Designing a minibinder against a four helix bundle protein

The target was a four helix bundle protein from Flavobacteriales.

Target sequence: MPTDEKFGLTSQMKRCAISIPSNIAEGAGRNNPKEFIHFLGIASGSCYELETQLILLSELQMKNNQDIMPTLQHLTEIQKMIYKLKSSLTSKGLESKL

Starting binder: SAEEEAAEIARELLRRLRESASEEEEELIEKAERAIKRSPKLAALIAEVLALVMGDEDMEEYKEIFKKVKAQ

The predicted pose of the binder on its target:
Amino acid sequence: MPTDEKFGLTSQMKRCAISIPSNIAEGAGRNNPKEFIHFLGIASGSCYELETQLILLSELQMKNNQDIMPTLQHLTEIQKMIYKLKSSLTSKGLESKL
Amino acid sequence: SAEEEAAEIARELLRRLRESASEEEEELIEKAERAIKRSPKLAALIAEVLALVMGDEDMEEYKEIFKKVKAQ
């Protein structure tokens, strides 16, 4: 019965999944490295929340680990991409000020 | 391509989610739709997560597409 999950884990996962790309797009649209870094930070936070929620799906036996693992691996790749992009933006910002 | 199929799945699932979205959620969905056009990896992530939580029947159909995207 998915009704109980409407206000819990499933709803939170939908929001995190949307928030990640939304904040990346918002930051990119600003054409400002400091603002982009800020929105990438928000997207990174949503990644960590989604990671916890995916693990929780398996621990609560709502989905088996085999269904979860590919998504966790994909999420890890996205987290690495965000980190690299933030690092690049930080380096350019520092070089410009120096 | 598998990336285009994942993007189409993401757009369809976002469209379905939008039908019951609040005004705040609609704004996030619009931004996500823009991001999907620019990043196949983000499109696949959205598709995977939404398919996982929205229904088992849809999830099984989409699993093969997601596997192909990740094989790249």

All structures and effects on binding described here were computed, not measured, and reflect how a prediction model judged the interface.

Trial 1. The replacement L42V shortened a leucine in binder helix 3 that lay against the target's P21, I24 and I78. The variant scored below the baseline, which was still the starting design. It had no dependable pose, but valine probably lacked the reach to fill this hydrophobic patch.

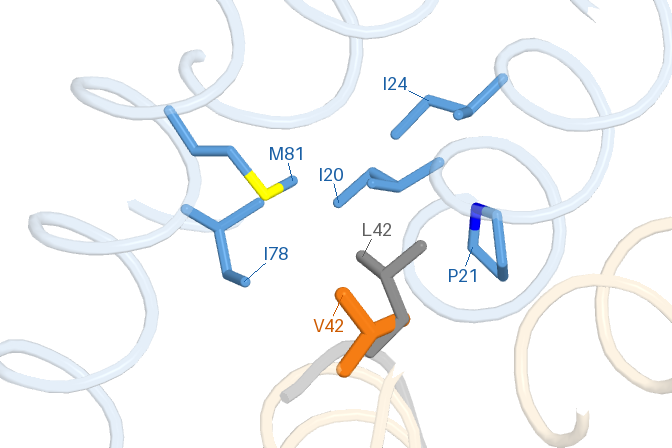
L42V overlaid on the baseline pose near the target's P21, I24 and I78, with the old side chain gray, the new one orange and target residues blue. In every panel, a dashed line is a polar contact in that particular model; the text counts only contacts that most of the models share.

Trial 2. L14T, L42H and K70L came together. Binder L14 had grazed target I18, L42 had covered the same patch, and K70 had rested on target P70, hydrogen bonding to its backbone. The combination scored below the baseline. Its placement was uncertain, though a polar histidine plausibly suited the patch poorly.

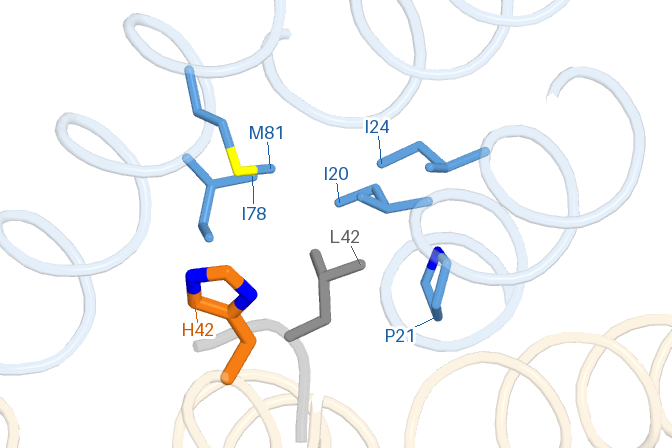
L42H overlaid on the baseline pose near the target's P21, I24 and I78.

Trial 3. K31R, I46F and V53I enlarged three binder residues. K31 had touched target S22 and formed a salt bridge with E26, I46 had met target P21, and V53 had nestled among the target's T10, M13 and K14. The score fell below the baseline. No reliable pose emerged, leaving crowding as only a possible cause.

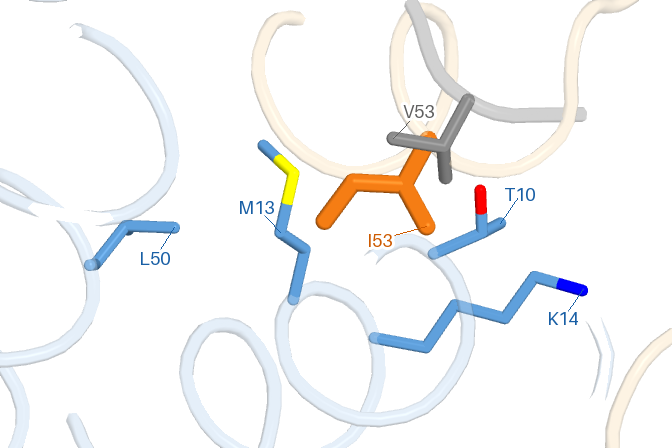
V53I overlaid on the baseline pose near the target's T10, M13 and K14.

Trial 4. L17E and I46K put charges where binder L17 had contacted the target's K14 and I18, and I46 its P21. This pair scored far below the baseline. The model could not place it confidently. Burying a charge means stripping away its water, a likely cost at either position.

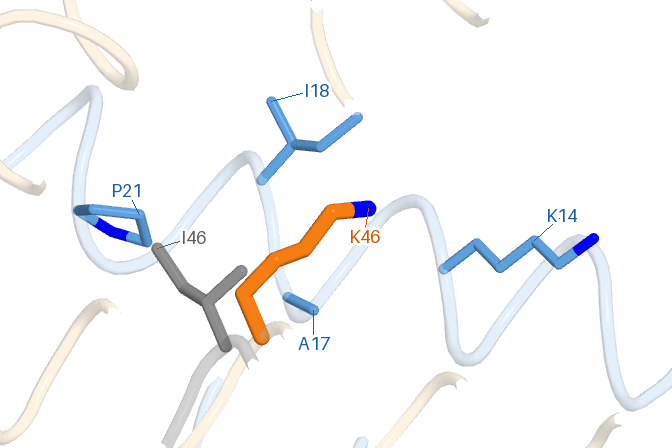
I46K near the target's A17, I18 and P21.

Trial 5. A44L and L45W added bulk to binder helix 3, where A44 had brushed target H74 and L45 had leaned on H74 and L75. The result scored below the baseline, without a trustworthy pose. Tryptophan may have fitted badly in a space that accommodated leucine.

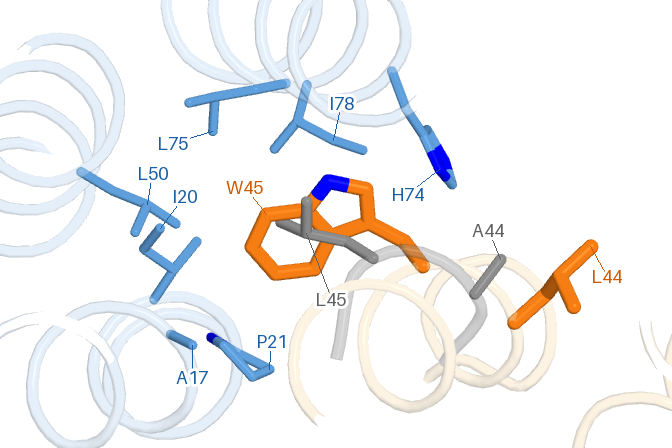
L45W and A44L near the target's H74, L75 and I78.

Trial 6. The replacements were L14E, A44N and E48Y. Binder L14 and A44 had lightly touched the target's I18 and H74, respectively, while E48 had both packed against H74 and hydrogen bonded to it. Together they scored far below the baseline. The pose was unresolved, but tyrosine may have been unable to reproduce that bond.

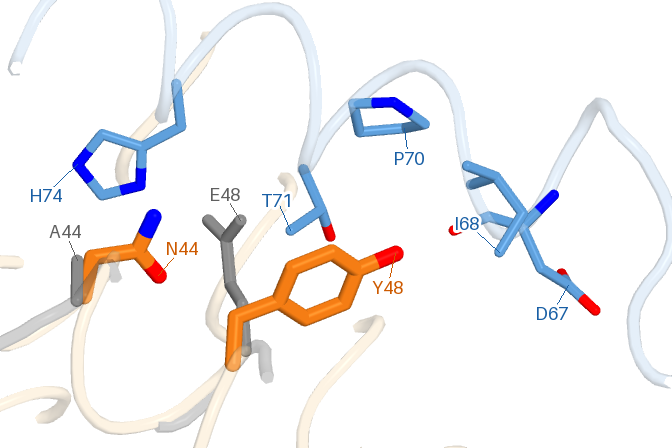
E48Y and A44N overlaid on the baseline pose near the target's T71 and H74.

Trial 7. L17V, I46L and E48Q altered the binder's contacts with the target's K14 and I18, its P21, and its H74, respectively. This design scored far above the baseline and replaced it. V17 only skimmed its old partners, L46 shifted onto the target's A17 and I18, and Q48 kept the H74 bond while adding contact with T71. Binder L14 also settled against target I18, and L52 against target D67, although A32 lost a backbone bond to target S22. Leucine's shape and a neutral amide may both have fitted better, but neither was tested alone.

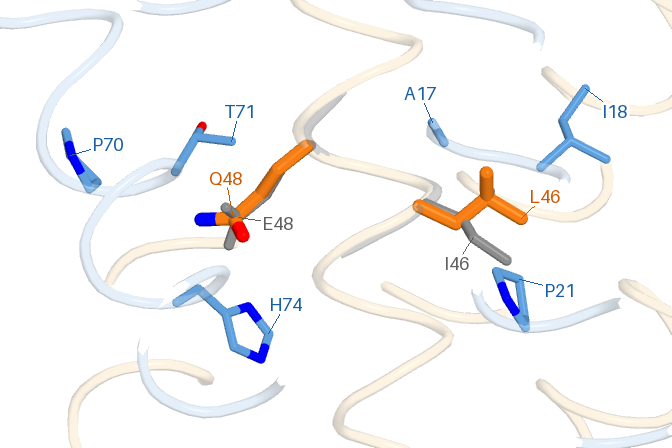
E48Q and I46L near the target's A17, I18, T71 and H74.

Trial 8. L42K, L45Y and L52D exchanged three binder leucines. They had covered, in turn, the target's P21, I24 and I78, its L75 and I78, and its L57, K63 and D67, with a backbone bond to that K63. The variant scored far below the baseline and had no convincing pose. Polar groups probably disrupted this largely hydrophobic face.

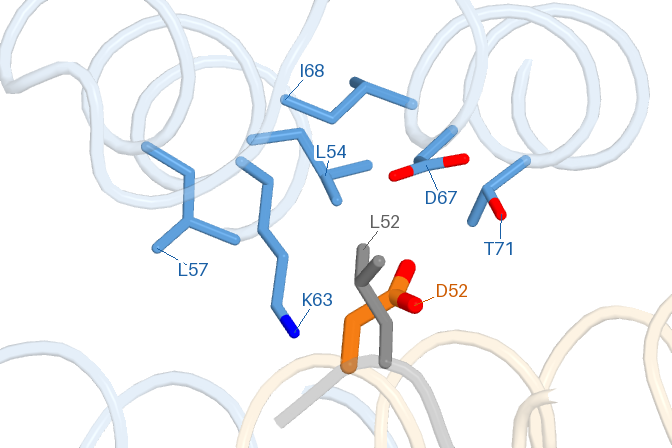
L52D overlaid on the baseline pose near the target's L57, K63 and D67.

Trial 9. L50V trimmed a binder leucine that lay along target K14. Alone, it scored far below the baseline. No firm pose was obtained. Lysine's hydrocarbon stem offers a packing surface that valine may have missed, and valine also favors helices less than leucine does.

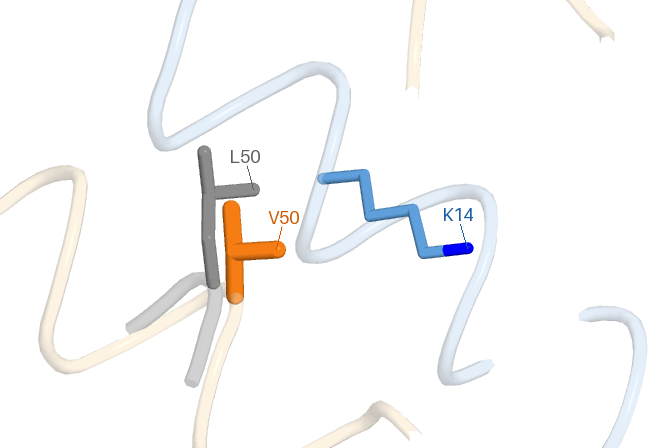
L50V beside the target's K14.

Trial 10. L28E, E57P and M59S were combined. Binder L28 had touched the target's I18 and S22, with a backbone bond to S22; loop residue E57 had no lasting partner, and M59 had grazed target D67. Scoring above the baseline, all three were carried forward. E28 kept the backbone bond, P57 brushed target K63, and S59 made no stable contact. Binder L52 traded target L57 for T71, and target D67 gained contact with binder F66 but lost a salt bridge to binder K63. These shifts did not clearly explain the gain, though proline may have stiffened the loop.

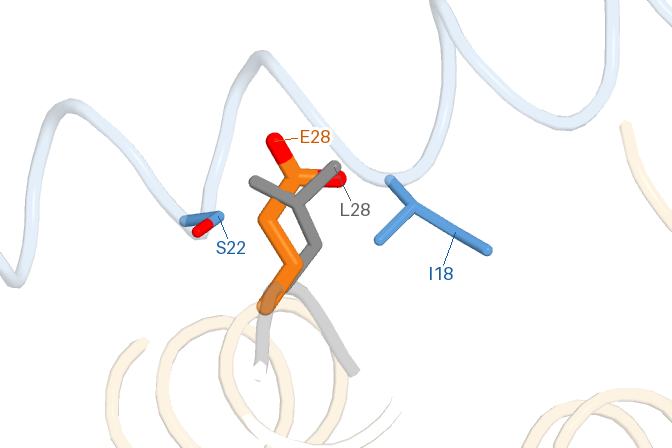
L28E near the target's I18 and S22.

Trial 11. L42V returned alongside F66I. Binder L42 still spanned the target's P21, I24 and I78, and F66 rested on target D67. The pair scored far below the baseline. V42 reached only P21, I66 had no consistent partner, and binder E28 and A32 lost contacts with target S22. This supported the idea that valine was too short, although F66I may have contributed.

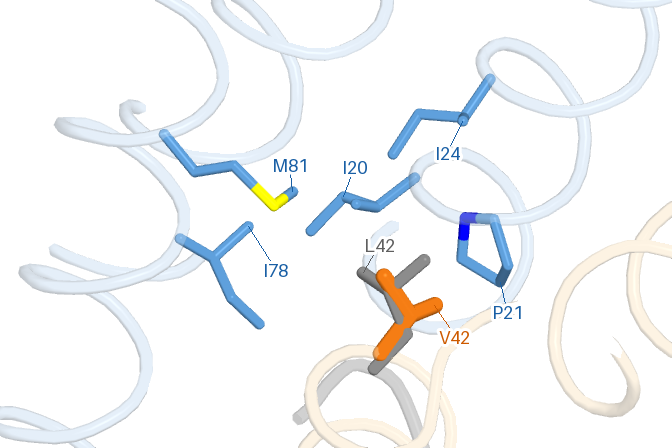
L42V near the target's P21, I24 and I78.

Trial 12. K63Q neutralized a lysine in binder helix 4 that now had no persistent target contact. It scored about level with the baseline and was not retained. Glutamine found no partner either, which probably explained the indifference, although binder E28 picked up contact with target I18.

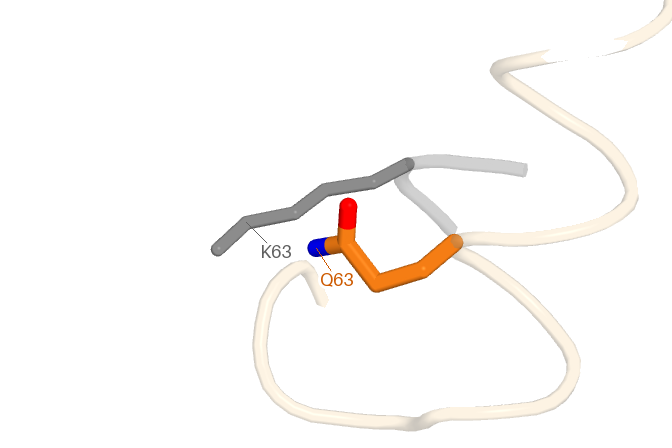
K63Q, with no target residue close enough to be drawn.

Trial 13. Q48L, L50M and M54L all lay in binder helix 3. Q48 had touched target T71 and hydrogen bonded to H74, while L50 and M54 had both contacted target K14. The score dropped far below the baseline, and the pose was uncertain. Leucine's side chain could not make the H74 bond, but the changes beside K14 may also have mattered.

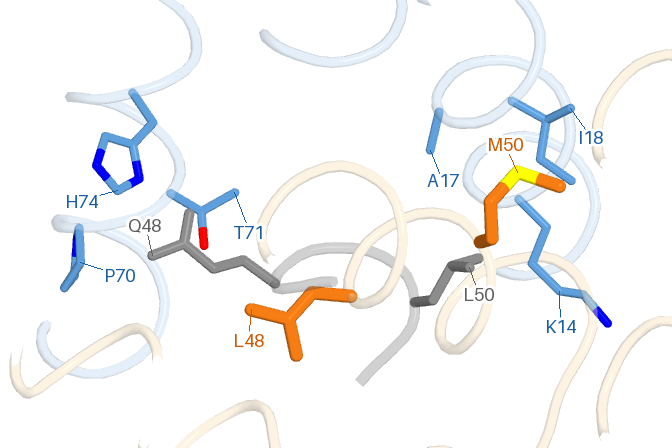
Q48L and L50M overlaid on the baseline pose near the target's K14, T71 and H74.

Trial 14. L52I was paired with K70F. Binder L52 had contacted the target's K63 and T71, with a backbone bond to the former, whereas K70 no longer had a regular partner. The design scored above the baseline and took its place. I52 lightly touched the target's L54, L57, K63, I68 and T71, F70 lay on target P70, and binder L45 regained target H74. Aromatic rings pack well against proline, a plausible but unisolated benefit.

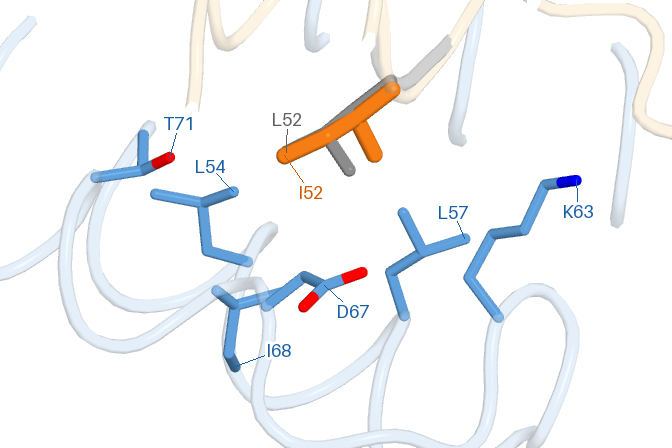
L52I near the target's L54, L57, K63, I68 and T71.

Trial 15. A32T, I36L and F66W followed. Binder A32 had sat against the target's P21 and S22, I36 had grazed P21, and F66 had grazed target D67. They scored far below the baseline. T32 hydrogen bonded to the backbone of target I18, while L36 and W66 stayed marginal. However, binder E28 lost its backbone bond to target S22, L45 lost target H74, and L46 lost target I18. A larger residue at 32 may have pushed the helices out of alignment.

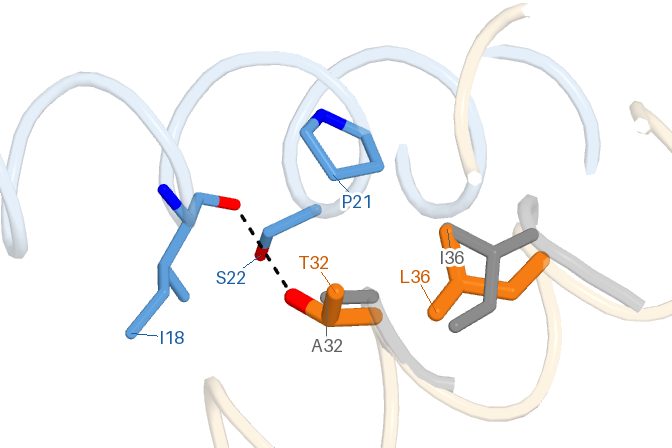
A32T and I36L near the target's I18, P21 and S22.

Trial 16. L45I and F66L changed a binder leucine on the target's H74 and L75 and a phenylalanine at the edge of its D67. This variant scored far below the baseline. Both new residues kept those partners, but binder L42 lost target I78, A32 lost target S22, and E28 swapped its backbone bond to S22 for another hydrogen bond. Isoleucine's branching near the backbone may have disturbed neighboring packing, or the binder may have needed F66 for its own fold.

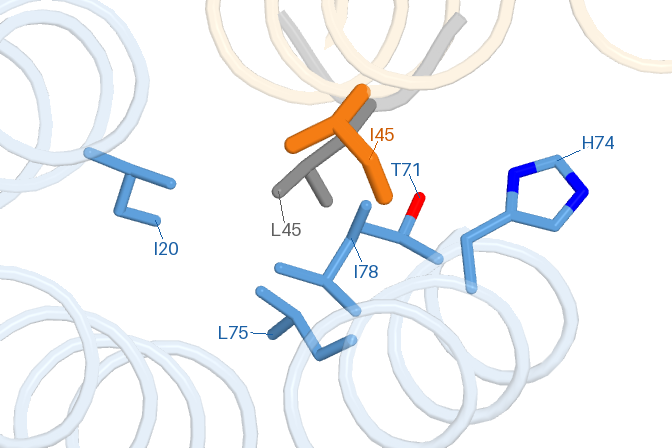
L45I near the target's H74, L75 and I78.

Trial 17. K63Q was tried again, with the binder's lysine still lacking a stable partner. This time it scored above the baseline and was kept. Q63 only brushed target P70, but binder F70 moved from P70 to target H74, Q48 added packing against H74, and E28 exchanged packing on target S22 for an extra hydrogen bond. Given trial 12, the benefit was probably indirect and may have depended on the replacements from trial 14.

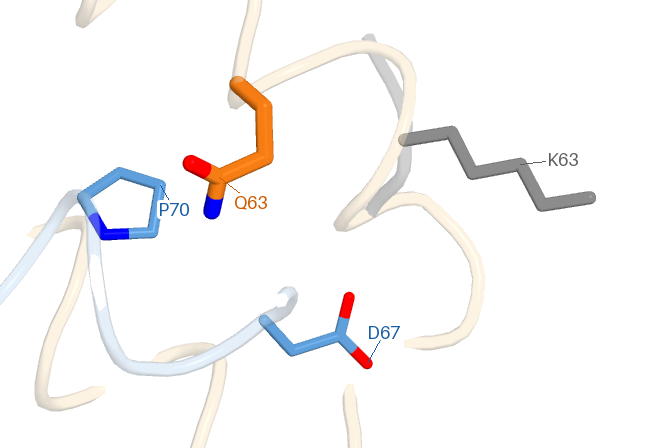
K63Q near the target's D67 and P70, with the old binder overlaid on the new pose.

Trial 18. The replacements were R34M, Q48V and V53M. Binder R34 had skimmed target A25, Q48 had hydrogen bonded to the target's T71 and H74, and V53 had fitted among its T10, M13 and K14. The set scored far below the baseline, with no credible pose. Lost hydrogen bonds at 48 and excess bulk at 53 were both plausible causes.

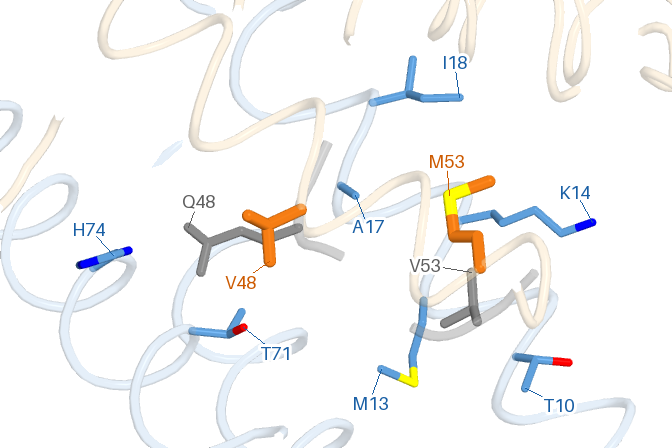
V53M and Q48V overlaid on the baseline pose near the target's T10, M13, K14, T71 and H74.

Trial 19. L14Q, A32D and L45F altered binder residues that had touched the target's I18, its P21 and S22, and its L75 and I78, respectively. The variant scored far below the baseline and could not be placed with confidence. A buried aspartate, lost hydrophobic cover on I18 or an ill-fitting ring could each have contributed.

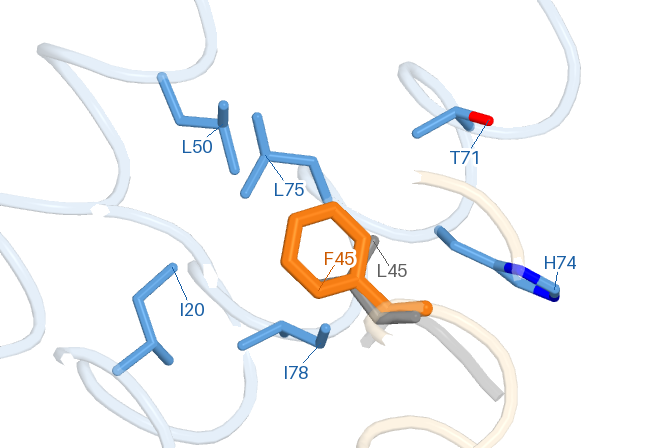
L45F near the target's H74, L75 and I78.

The best design came from trial 17 and carried L17V, L28E, I46L, E48Q, L52I, E57P, M59S, K63Q and K70F. It scored far above the start, with a confidently predicted interface.

Final binder: SAEEEAAEIARELLRRVRESASEEEEEEIEKAERAIKRSPKLAALLAQVLAIVMGDPDSEEYQEIFKKVFAQ

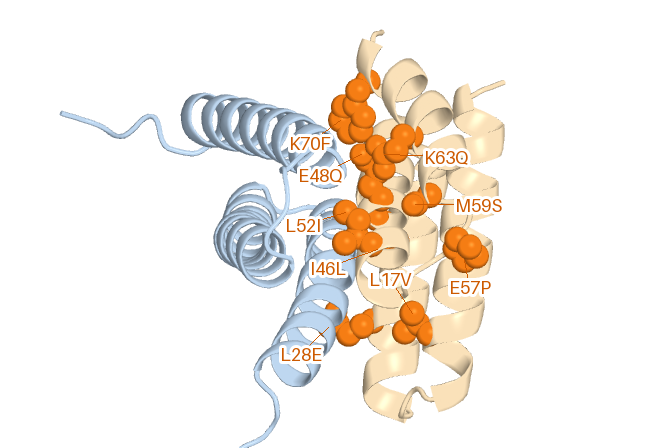
The final complex, with the target pale blue, the binder pale orange and side chains that differ from the start shown as orange spheres.

Against this target, the predictions favored closely fitted aliphatic side chains along binder helix 3: L42 on the target's P21, I24 and I78, L45 on its L75 and I78, L46 on its A17 and I18, V49 on its A17 and L50, L50 on its K14, and V53 among its T10, M13 and K14. Binder helix 2 presented small alanines at 32 and 35 to target P21, with E28 hydrogen bonding to target S22 and K31 pairing with target E26. Near the target's T71 and H74, the favored design used a hydrogen-bonding glutamine at 48, flanked by hydrophobic I52 and aromatic F70.

The predictions argued against shortening binder L42 or L50, the clearest lessons because each was tested alone. Evidence from combined replacements also disfavored charges on the hydrophobic face, rings at 45 or 46, larger residues at 32 or 53, and side chains unable to hydrogen bond at 48.